# Edits to a nanobody directed against RaiA

The target was the ribosome-associated translation inhibitor RaiA from the Parcubacteria group.

Target sequence: MNITISAKDFDLTPSIKEYVEEKLGKLERFSKNILRIGVELDVDHSAHQGLIHRIEVWAYMPGKTLQAGLKAEHMREAIDLVYPKIERQIVDHERKTRDRQRGTRV

Starting nanobody (both chains numbered sequentially): QVQLQESGGGLVQAGGSLRLSCAASGSLSNVEAMGWYRQAPGKQREFVAISSEYSITYAGSVKGRFTISRDNAKNTVYLQMNSLEPEDTAVYYCNVYKDDTVYWGQGTQVTVSA

Predicted starting complex, target first:
Amino acid sequence: MNITISAKDFDLTPSIKEYVEEKLGKLERFSKNILRIGVELDVDHSAHQGLIHRIEVWAYMPGKTLQAGLKAEHMREAIDLVYPKIERQIVDHERKTRDRQRGTRV
Amino acid sequence: QVQLQESGGGLVQAGGSLRLSCAASGSLSNVEAMGWYRQAPGKQREFVAISSEYSITYAGSVKGRFTISRDNAKNTVYLQMNSLEPEDTAVYYCNVYKDDTVYWGQGTQVTVSA
């Protein structure tokens, strides 16, 4: 699966990059129609204590882009927790696609 | 506003079992996921298991030994831990992901002796 990672105001270390790829690479088990995954990692510098780590994820599907994001105290936790959020959207999208393919009336 | 209370930790011999519970209270609409993390001394808090509406995910080191489950009527998540090893020794935290916010419990100590 093609995963593109960018960082803004966050030090993208090899270990974090590997963690993102390992966790989000498992999304293909829910759909073979994922064209690529885009990821943005950031830190909210306006929070002076307990820095807010932010992740944004885009799943590019034929004809639709699915998006989820969240903030957490630590970046690995943000990566962990965005997974069920984007998973929900992929599962819902695949269900709608199967309904259209079976000729389900709208 | 979510409050979380873990219970069920303790001391157990290697090969033994424990069941952790985490009761959630407060404003519980739109809970997207509930899960377990753990923190061993001197290490960062690490992922153990997460249960969402559509799937359950485990850390590789616990897969096949640990089972997460939920009782939605009681707003409680459980972690059944079997075949415990000394490396499982940690403070176990439950969490709840709701409205783009992660809520954490206070933790419960699990100690596995050789």

All structures and binding outcomes below are predictions, with no experimental measurements behind them.

## Arginine in place of Tyr54

In the candidate with arginine in place of Tyr54, predicted binding was far weaker than in the starting design, which remained the reference. This CDR2 tyrosine had rested against target Glu87, Arg88 and Val91 and hydrogen-bonded to Asp92. The candidate could not be placed reliably on the target, leaving the cause unclear.

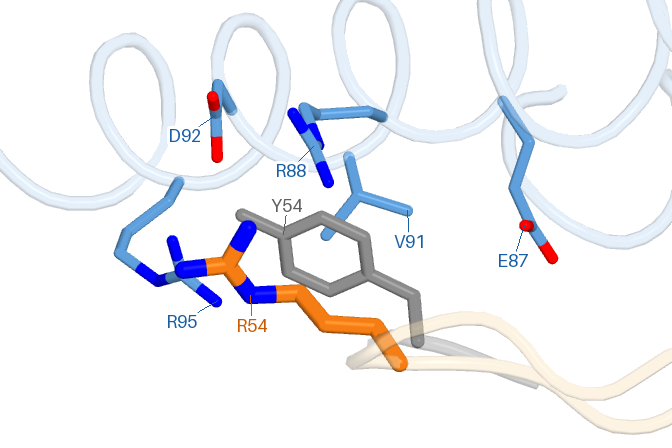
Arginine in place of Tyr54, overlaid on the reference pose near target Glu87, Arg88, Val91 and Asp92, with the old side chain gray, the new orange and target residues blue. In every panel, a dashed line is a polar contact in that particular model; the discussion ignores those that don't recur across predictions.

## Glutamate in place of Ile50, serine in place of Thr57

This CDR2 pair probably made a much worse binder, according to the prediction. Ile50 had touched target Asp80, while Thr57 had no consistent partner. No dependable complex emerged, but charge repulsion between Glu50 and Asp80 was a plausible contributor.

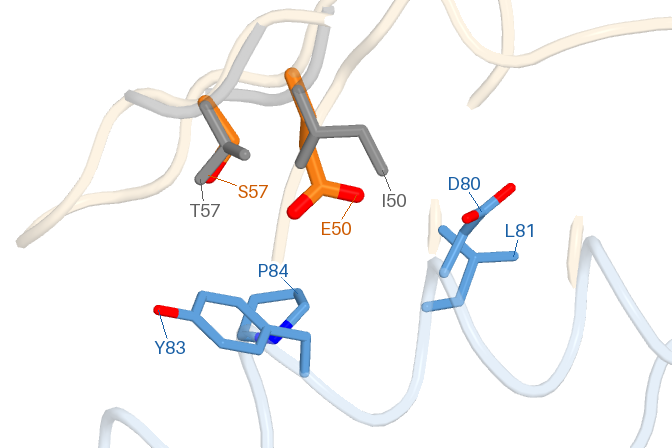
Glutamate in place of Ile50 and serine in place of Thr57, overlaid on the reference pose near target Asp80, Tyr83 and Pro84.

## Leucine in place of Glu32

For predicted binding, leucine in place of Glu32 was highly beneficial, and the candidate became the reference. The CDR1 glutamate had only grazed target Lys85 and Arg88, whereas leucine lay against both and against Pro84. The proline ring and the long hydrocarbon stems of these basic residues apparently suited a nonpolar partner. Elsewhere, binder Tyr97 reached target Leu81, and Ile50 left Asp80.

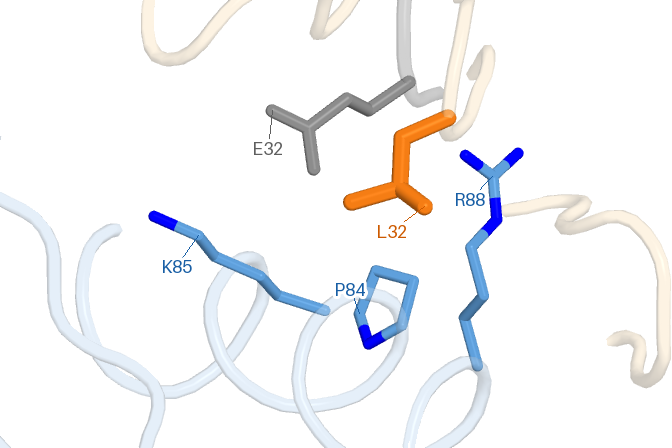
Leucine in place of Glu32, beside target Pro84, Lys85 and Arg88.

## Valine in place of Met34, leucine in place of Tyr97

With these edits, the binder was predicted to hold the target more firmly, and both were carried forward. Position 34 in CDR1 had no stable target contact before or after. In CDR3, Tyr97 had touched target Leu70, Leu81 and Lys85, of which leucine kept only Lys85. Binder Ile50 gained Asp80 and Leu81, while Leu32 lost Lys85. The binder may have settled into a better fit, but neither edit could be credited alone.

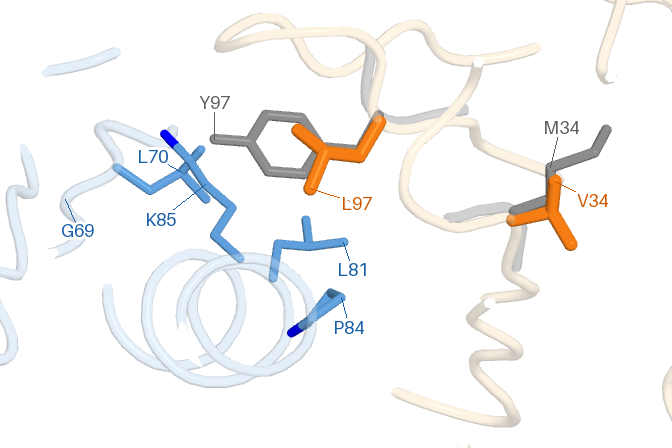
Valine in place of Met34 and leucine in place of Tyr97, with target Leu70, Leu81 and Lys85.

## Glutamate in place of Ile50

On its own, glutamate in place of Ile50 sharply reduced predicted affinity. Isoleucine had leaned on target Asp80 and Leu81, and the candidate again lacked a trustworthy pose. A carboxylate confined between an acid and a hydrophobic side chain would be costly, which could also explain the earlier paired result.

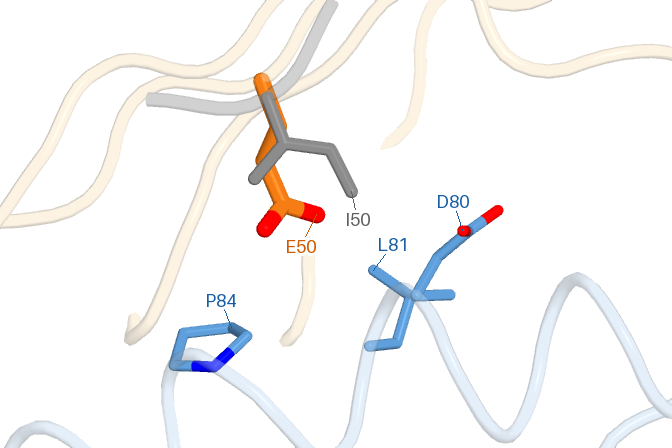
Glutamate in place of Ile50, overlaid on the reference pose near target Asp80, Leu81 and Pro84.

## Glycine in place of Ala33, proline in place of Ser55

Modelled binding in this candidate was far weaker than in the reference. Ala33 in CDR1 had met target Pro84, and Ser55 in CDR2 had hydrogen-bonded to Glu87. The edits removed the methyl group and the hydroxyl, respectively. The binding mode became uncertain, and their effects could not be separated.

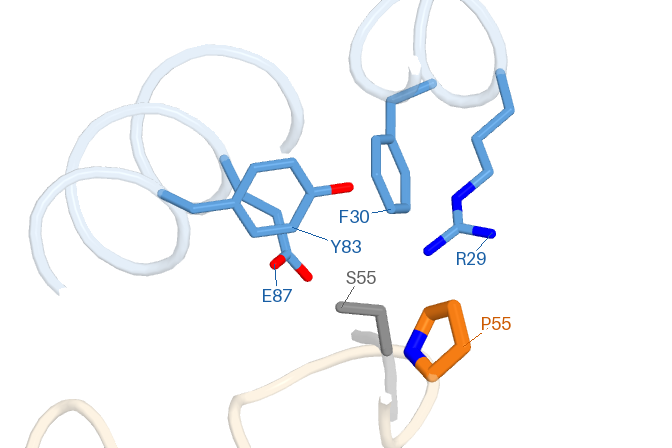
Proline in place of Ser55, near target Arg29, Phe30, Tyr83 and Glu87.

## Leucine in place of Ser52, histidine in place of Tyr54

The prediction marked this CDR2 pair as probably a much poorer binder. Leu52 traded the serine's hydrogen bond to target Glu87 for contact with Tyr83 and Pro84. Tyr54 had by then spanned target Phe30, Glu87, Arg88 and Val91, but histidine retained only Phe30. Binder Ser55 also lost Glu87, and Ile50 lost Asp80 and Leu81, suggesting that the loop had been displaced.

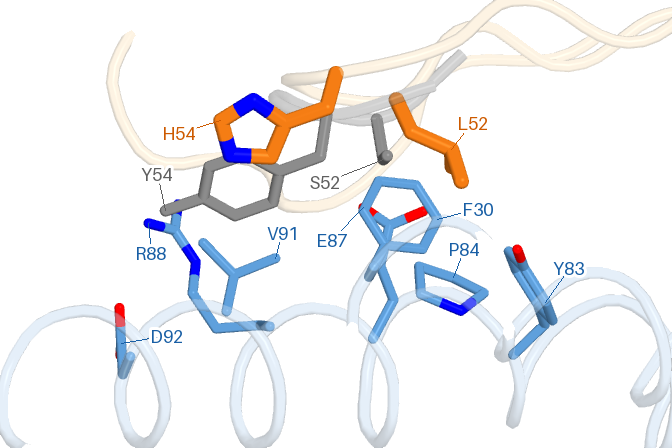
Leucine in place of Ser52 and histidine in place of Tyr54, with target Phe30, Tyr83, Pro84 and Glu87.

## Glutamine in place of Ile50, leucine in place of Tyr54

For predicted binding, this combination was about neutral, and the reference stood. Gln50 exchanged isoleucine's nonpolar contacts for a hydrogen bond to the backbone of target Asp80 and contact with Pro84. Leu54 kept target Phe30 and Val91 but not Glu87 or Arg88. Tolerance of the amide suggested that glutamate's difficulty at position 50 was its charge.

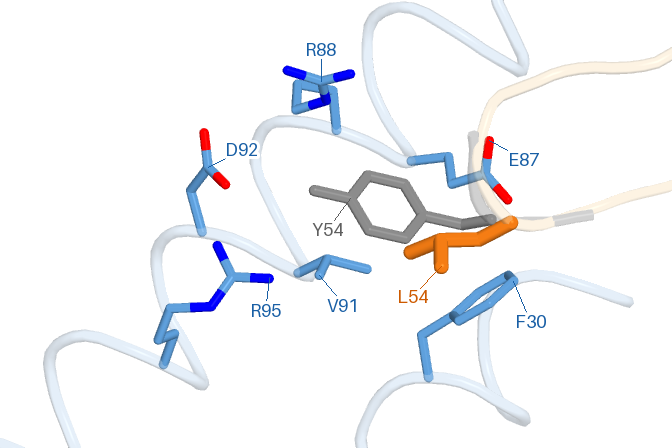
Leucine in place of Tyr54, near target Phe30, Glu87, Arg88 and Val91.

## Arginine in place of Tyr54, with Leu32, Val34 and Leu97 present

With arginine in place of Tyr54, the binder was expected to hold the target about as firmly as the reference, which was retained. Arginine kept target Phe30 and Val91, lost Arg88 and made a backbone hydrogen bond with Glu87, while binder Ser52 gained Pro84. The same edit had been very damaging in the starting design, so the intervening edits may have made the interface more forgiving.

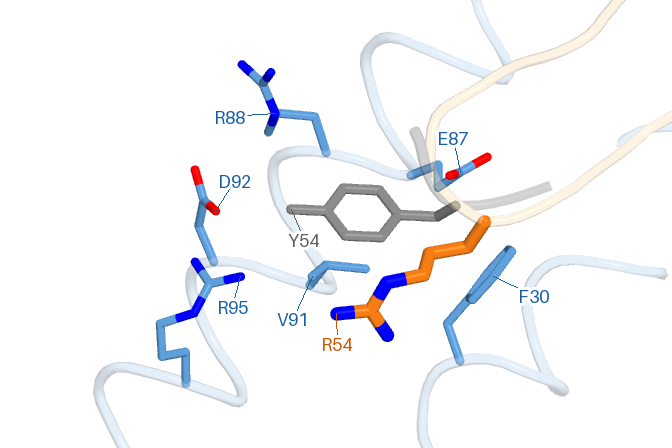
Arginine in place of Tyr54, near target Phe30, Glu87 and Val91.

## Phenylalanine in place of Tyr54

Phenylalanine in place of Tyr54 left predicted affinity essentially unchanged and was not adopted. The ring preserved the contacts with target Phe30, Glu87, Arg88 and Val91, implying that the tyrosine hydroxyl contributed little in this background.

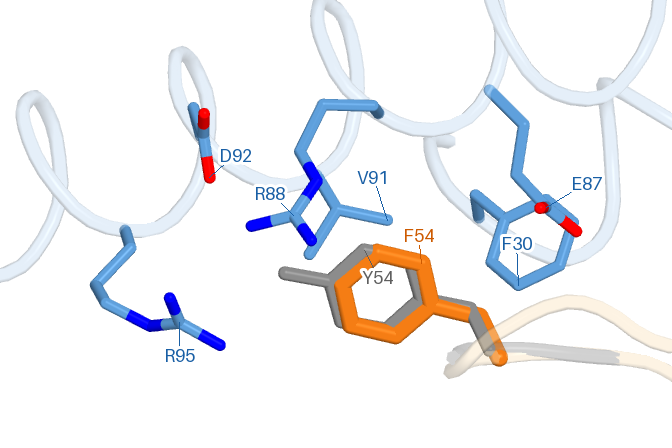
Phenylalanine in place of Tyr54, with target Phe30, Glu87, Arg88 and Val91.

## Arginine in place of Ala33

In the candidate with arginine in place of Ala33, computed binding was much weaker than in the reference. Alanine had sat against target Pro84, and no credible arrangement was found with arginine. The site probably had too little room for a long, charged side chain.

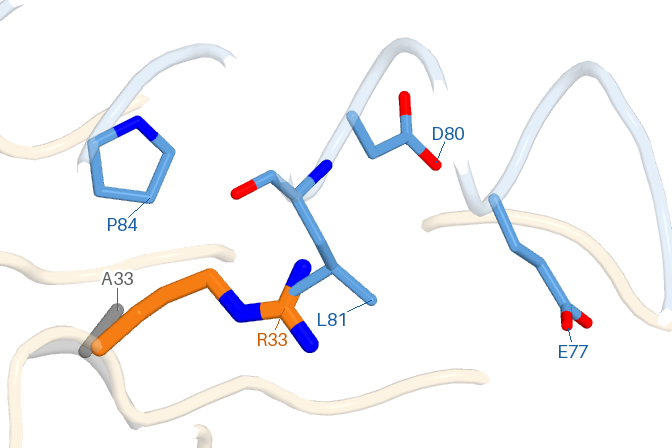
Arginine in place of Ala33, overlaid on the reference pose near target Asp80, Leu81 and Pro84.

## Phenylalanine in place of Val102

This CDR3 edit probably gave a worse binder, as modelled. Valine had touched target Leu81, and phenylalanine added Leu70 and Ala72, but binder Ile50 lost Leu81. The larger ring may have shifted the binder, although the contacts did not clearly explain the decline.

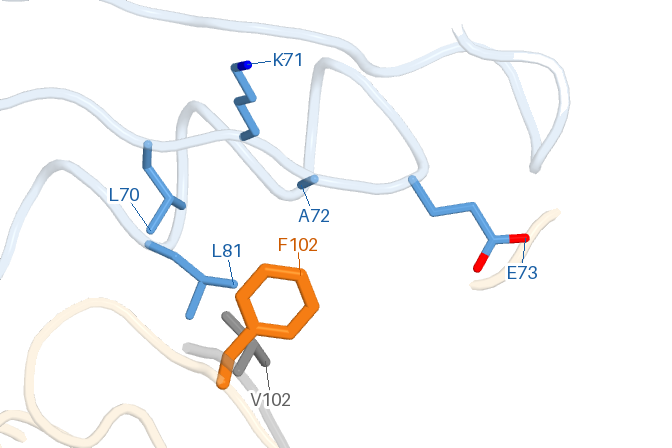
Phenylalanine in place of Val102, beside target Leu70, Ala72 and Leu81.

## Proline in place of Ser55, serine in place of Asn95

For predicted binding, this pair was highly detrimental. Pro55 lay against target Phe30 and Glu87 but could not supply the serine's hydrogen bond. In CDR3, Asn95 had just brushed target Leu81, and serine had no lasting contact. Binder Tyr37 also lost its packing against Asp80, and Tyr54 against Arg88. Proline was the likelier cause, having appeared in an earlier weakened candidate, but was never tested alone.

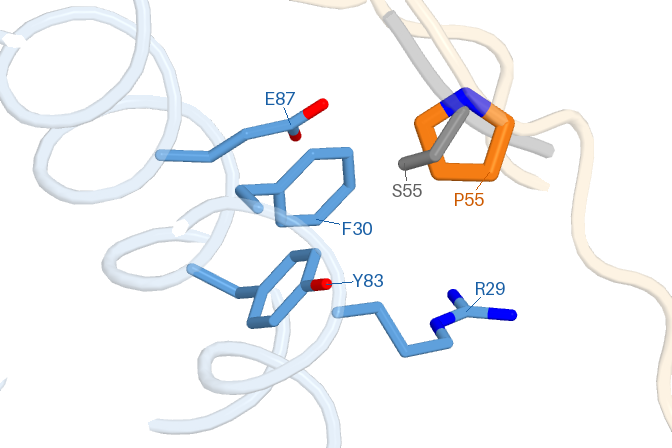
Proline in place of Ser55, near target Phe30 and Glu87.

## Isoleucine in place of Ser52, valine in place of Ser55

With these edits, the binder was predicted to hold the target far less firmly. Both serines had hydrogen-bonded to target Glu87, which neither branched hydrocarbon side chain could do. The complex was poorly defined, perhaps because that carboxylate had been deprived of its partners.

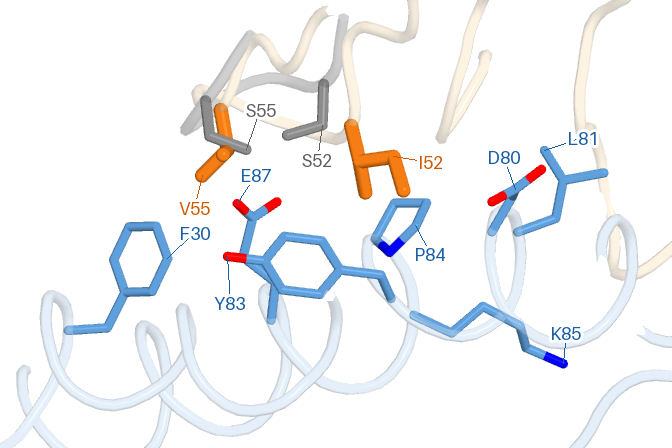
Isoleucine in place of Ser52 and valine in place of Ser55, overlaid on the reference pose near target Tyr83, Pro84 and Glu87.

## Glutamine in place of Asp100

Glutamine in place of Asp100 had little effect on predicted affinity and was not carried forward. In CDR3, a salt bridge with target Lys85 became a hydrogen bond to the same residue, so a neutral polar partner appeared sufficient.

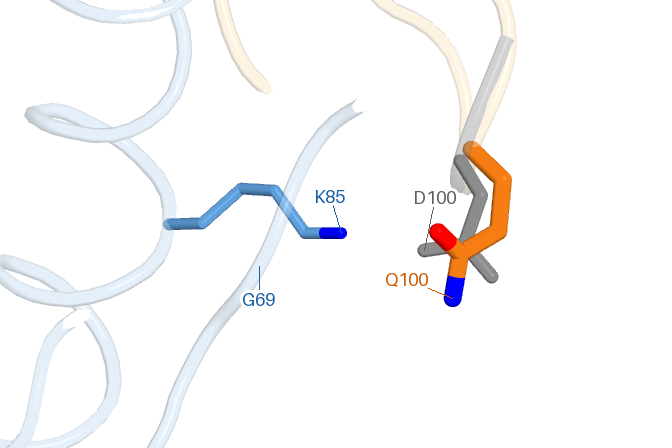
Glutamine in place of Asp100, near target Gly69 and Lys85.

## Histidine in place of Tyr54, aspartate in place of Thr57

In this candidate, predicted binding was stronger than in the reference, which it replaced. Thr57 had scarcely reached target Lys23, whereas aspartate formed salt bridges with Lys23 and Lys26. His54 kept target Phe30, Glu87 and Val91, lost Arg88 and added a backbone hydrogen bond with Glu87. Binder Glu53 gained a similar bond, Ser52 and Leu97 gained Pro84, and Ile50 lost Asp80 and Leu81. Charge pairing at position 57 was an attractive explanation, but neither edit was isolated.

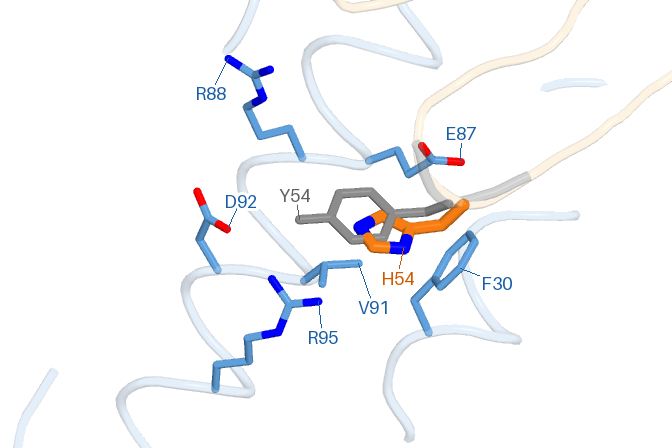
Histidine in place of Tyr54, near target Phe30, Glu87 and Val91.

## Leucine in place of Ser52, aspartate in place of Ser55

By prediction, this pair probably made a poorer binder. Leu52 touched target Tyr83 and Pro84, and Asp55 formed a salt bridge with Arg29. Both serine hydrogen bonds to Glu87 disappeared, as did the backbone bond from binder Glu53, and the new contacts apparently did not compensate.

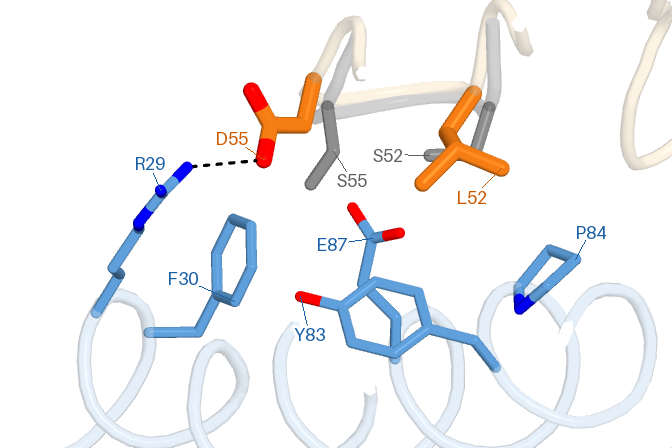
Leucine in place of Ser52 and aspartate in place of Ser55, with target Arg29, Tyr83, Pro84 and Glu87.

## Glycine in place of Ser55, lysine in place of Asp57

For predicted binding, these edits were strongly detrimental. Gly55 lost the hydrogen bond to target Glu87. Lys57 gave up the salt bridges with target Lys23 and Lys26, instead touching and hydrogen-bonding to Tyr83. Binder Glu53 and His54 lost their backbone bonds with Glu87, and Ser52 left Pro84. The charge reversal and the more flexible loop could both have contributed.

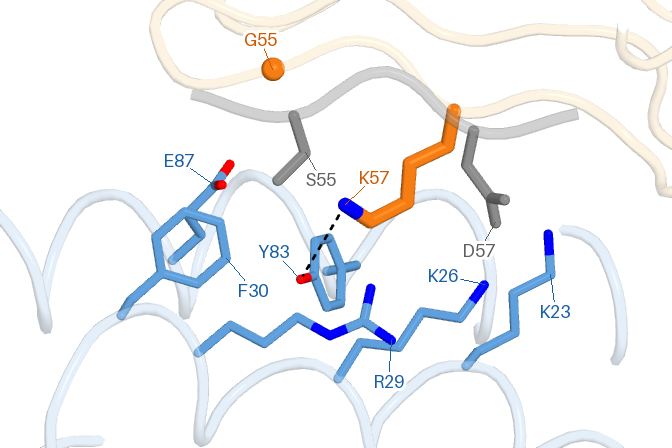
Glycine in place of Ser55 and lysine in place of Asp57, with target Lys23, Lys26, Tyr83 and Glu87.

## The final design and the target's preferences

The best design carried Leu32, Val34, His54, Asp57 and Leu97. It had a confidently modelled interface and was predicted to bind far better than the starting nanobody.

Final sequence: QVQLQESGGGLVQAGGSLRLSCAASGSLSNVLAVGWYRQAPGKQREFVAISSEHSIDYAGSVKGRFTISRDNAKNTVYLQMNSLEPEDTAVYYCNVLKDDTVYWGQGTQVTVSA

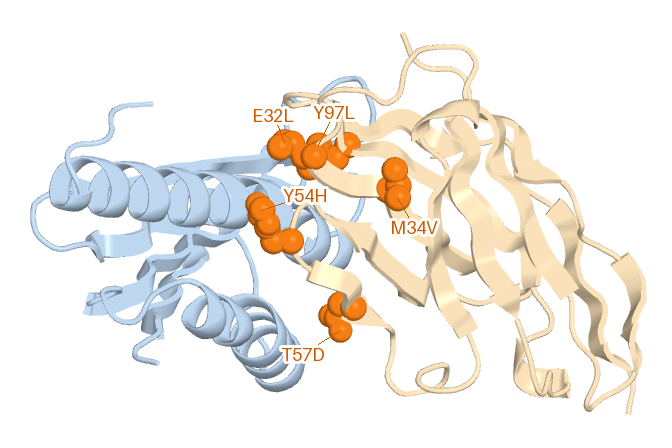
The final complex, with the target pale blue, the binder pale orange and side chains differing from the start as orange spheres.

The predictions favored a binder centered on the target's helical surface from Glu77 to Val91. Nonpolar side chains suited the region around target Leu81, Pro84 and Arg88: leucine at binder position 32, the only edit that helped alone, a small alanine at 33, leucine at 97 and valine at 102. The framework, never edited, contributed Tyr37, Arg45, Phe47 and Trp104 around target Glu73, Glu77 and Asp80.

Among polar contacts, the predictions favored serines at binder positions 52 and 55 for target Glu87. Every candidate replacing either fared worse, although always with a second edit. They also favored aspartate at 57, introduced with His54, facing target Lys23 and Lys26, and accepted an acid or amide at 100 for Lys85. Once the earlier edits were present, position 54 tolerated varied side chains that reached target Phe30 and Val91. The predictions argued against glutamate at 50, arginine at 33, phenylalanine at 102, and edits that bought new contacts at the cost of the hydrogen bonds to Glu87.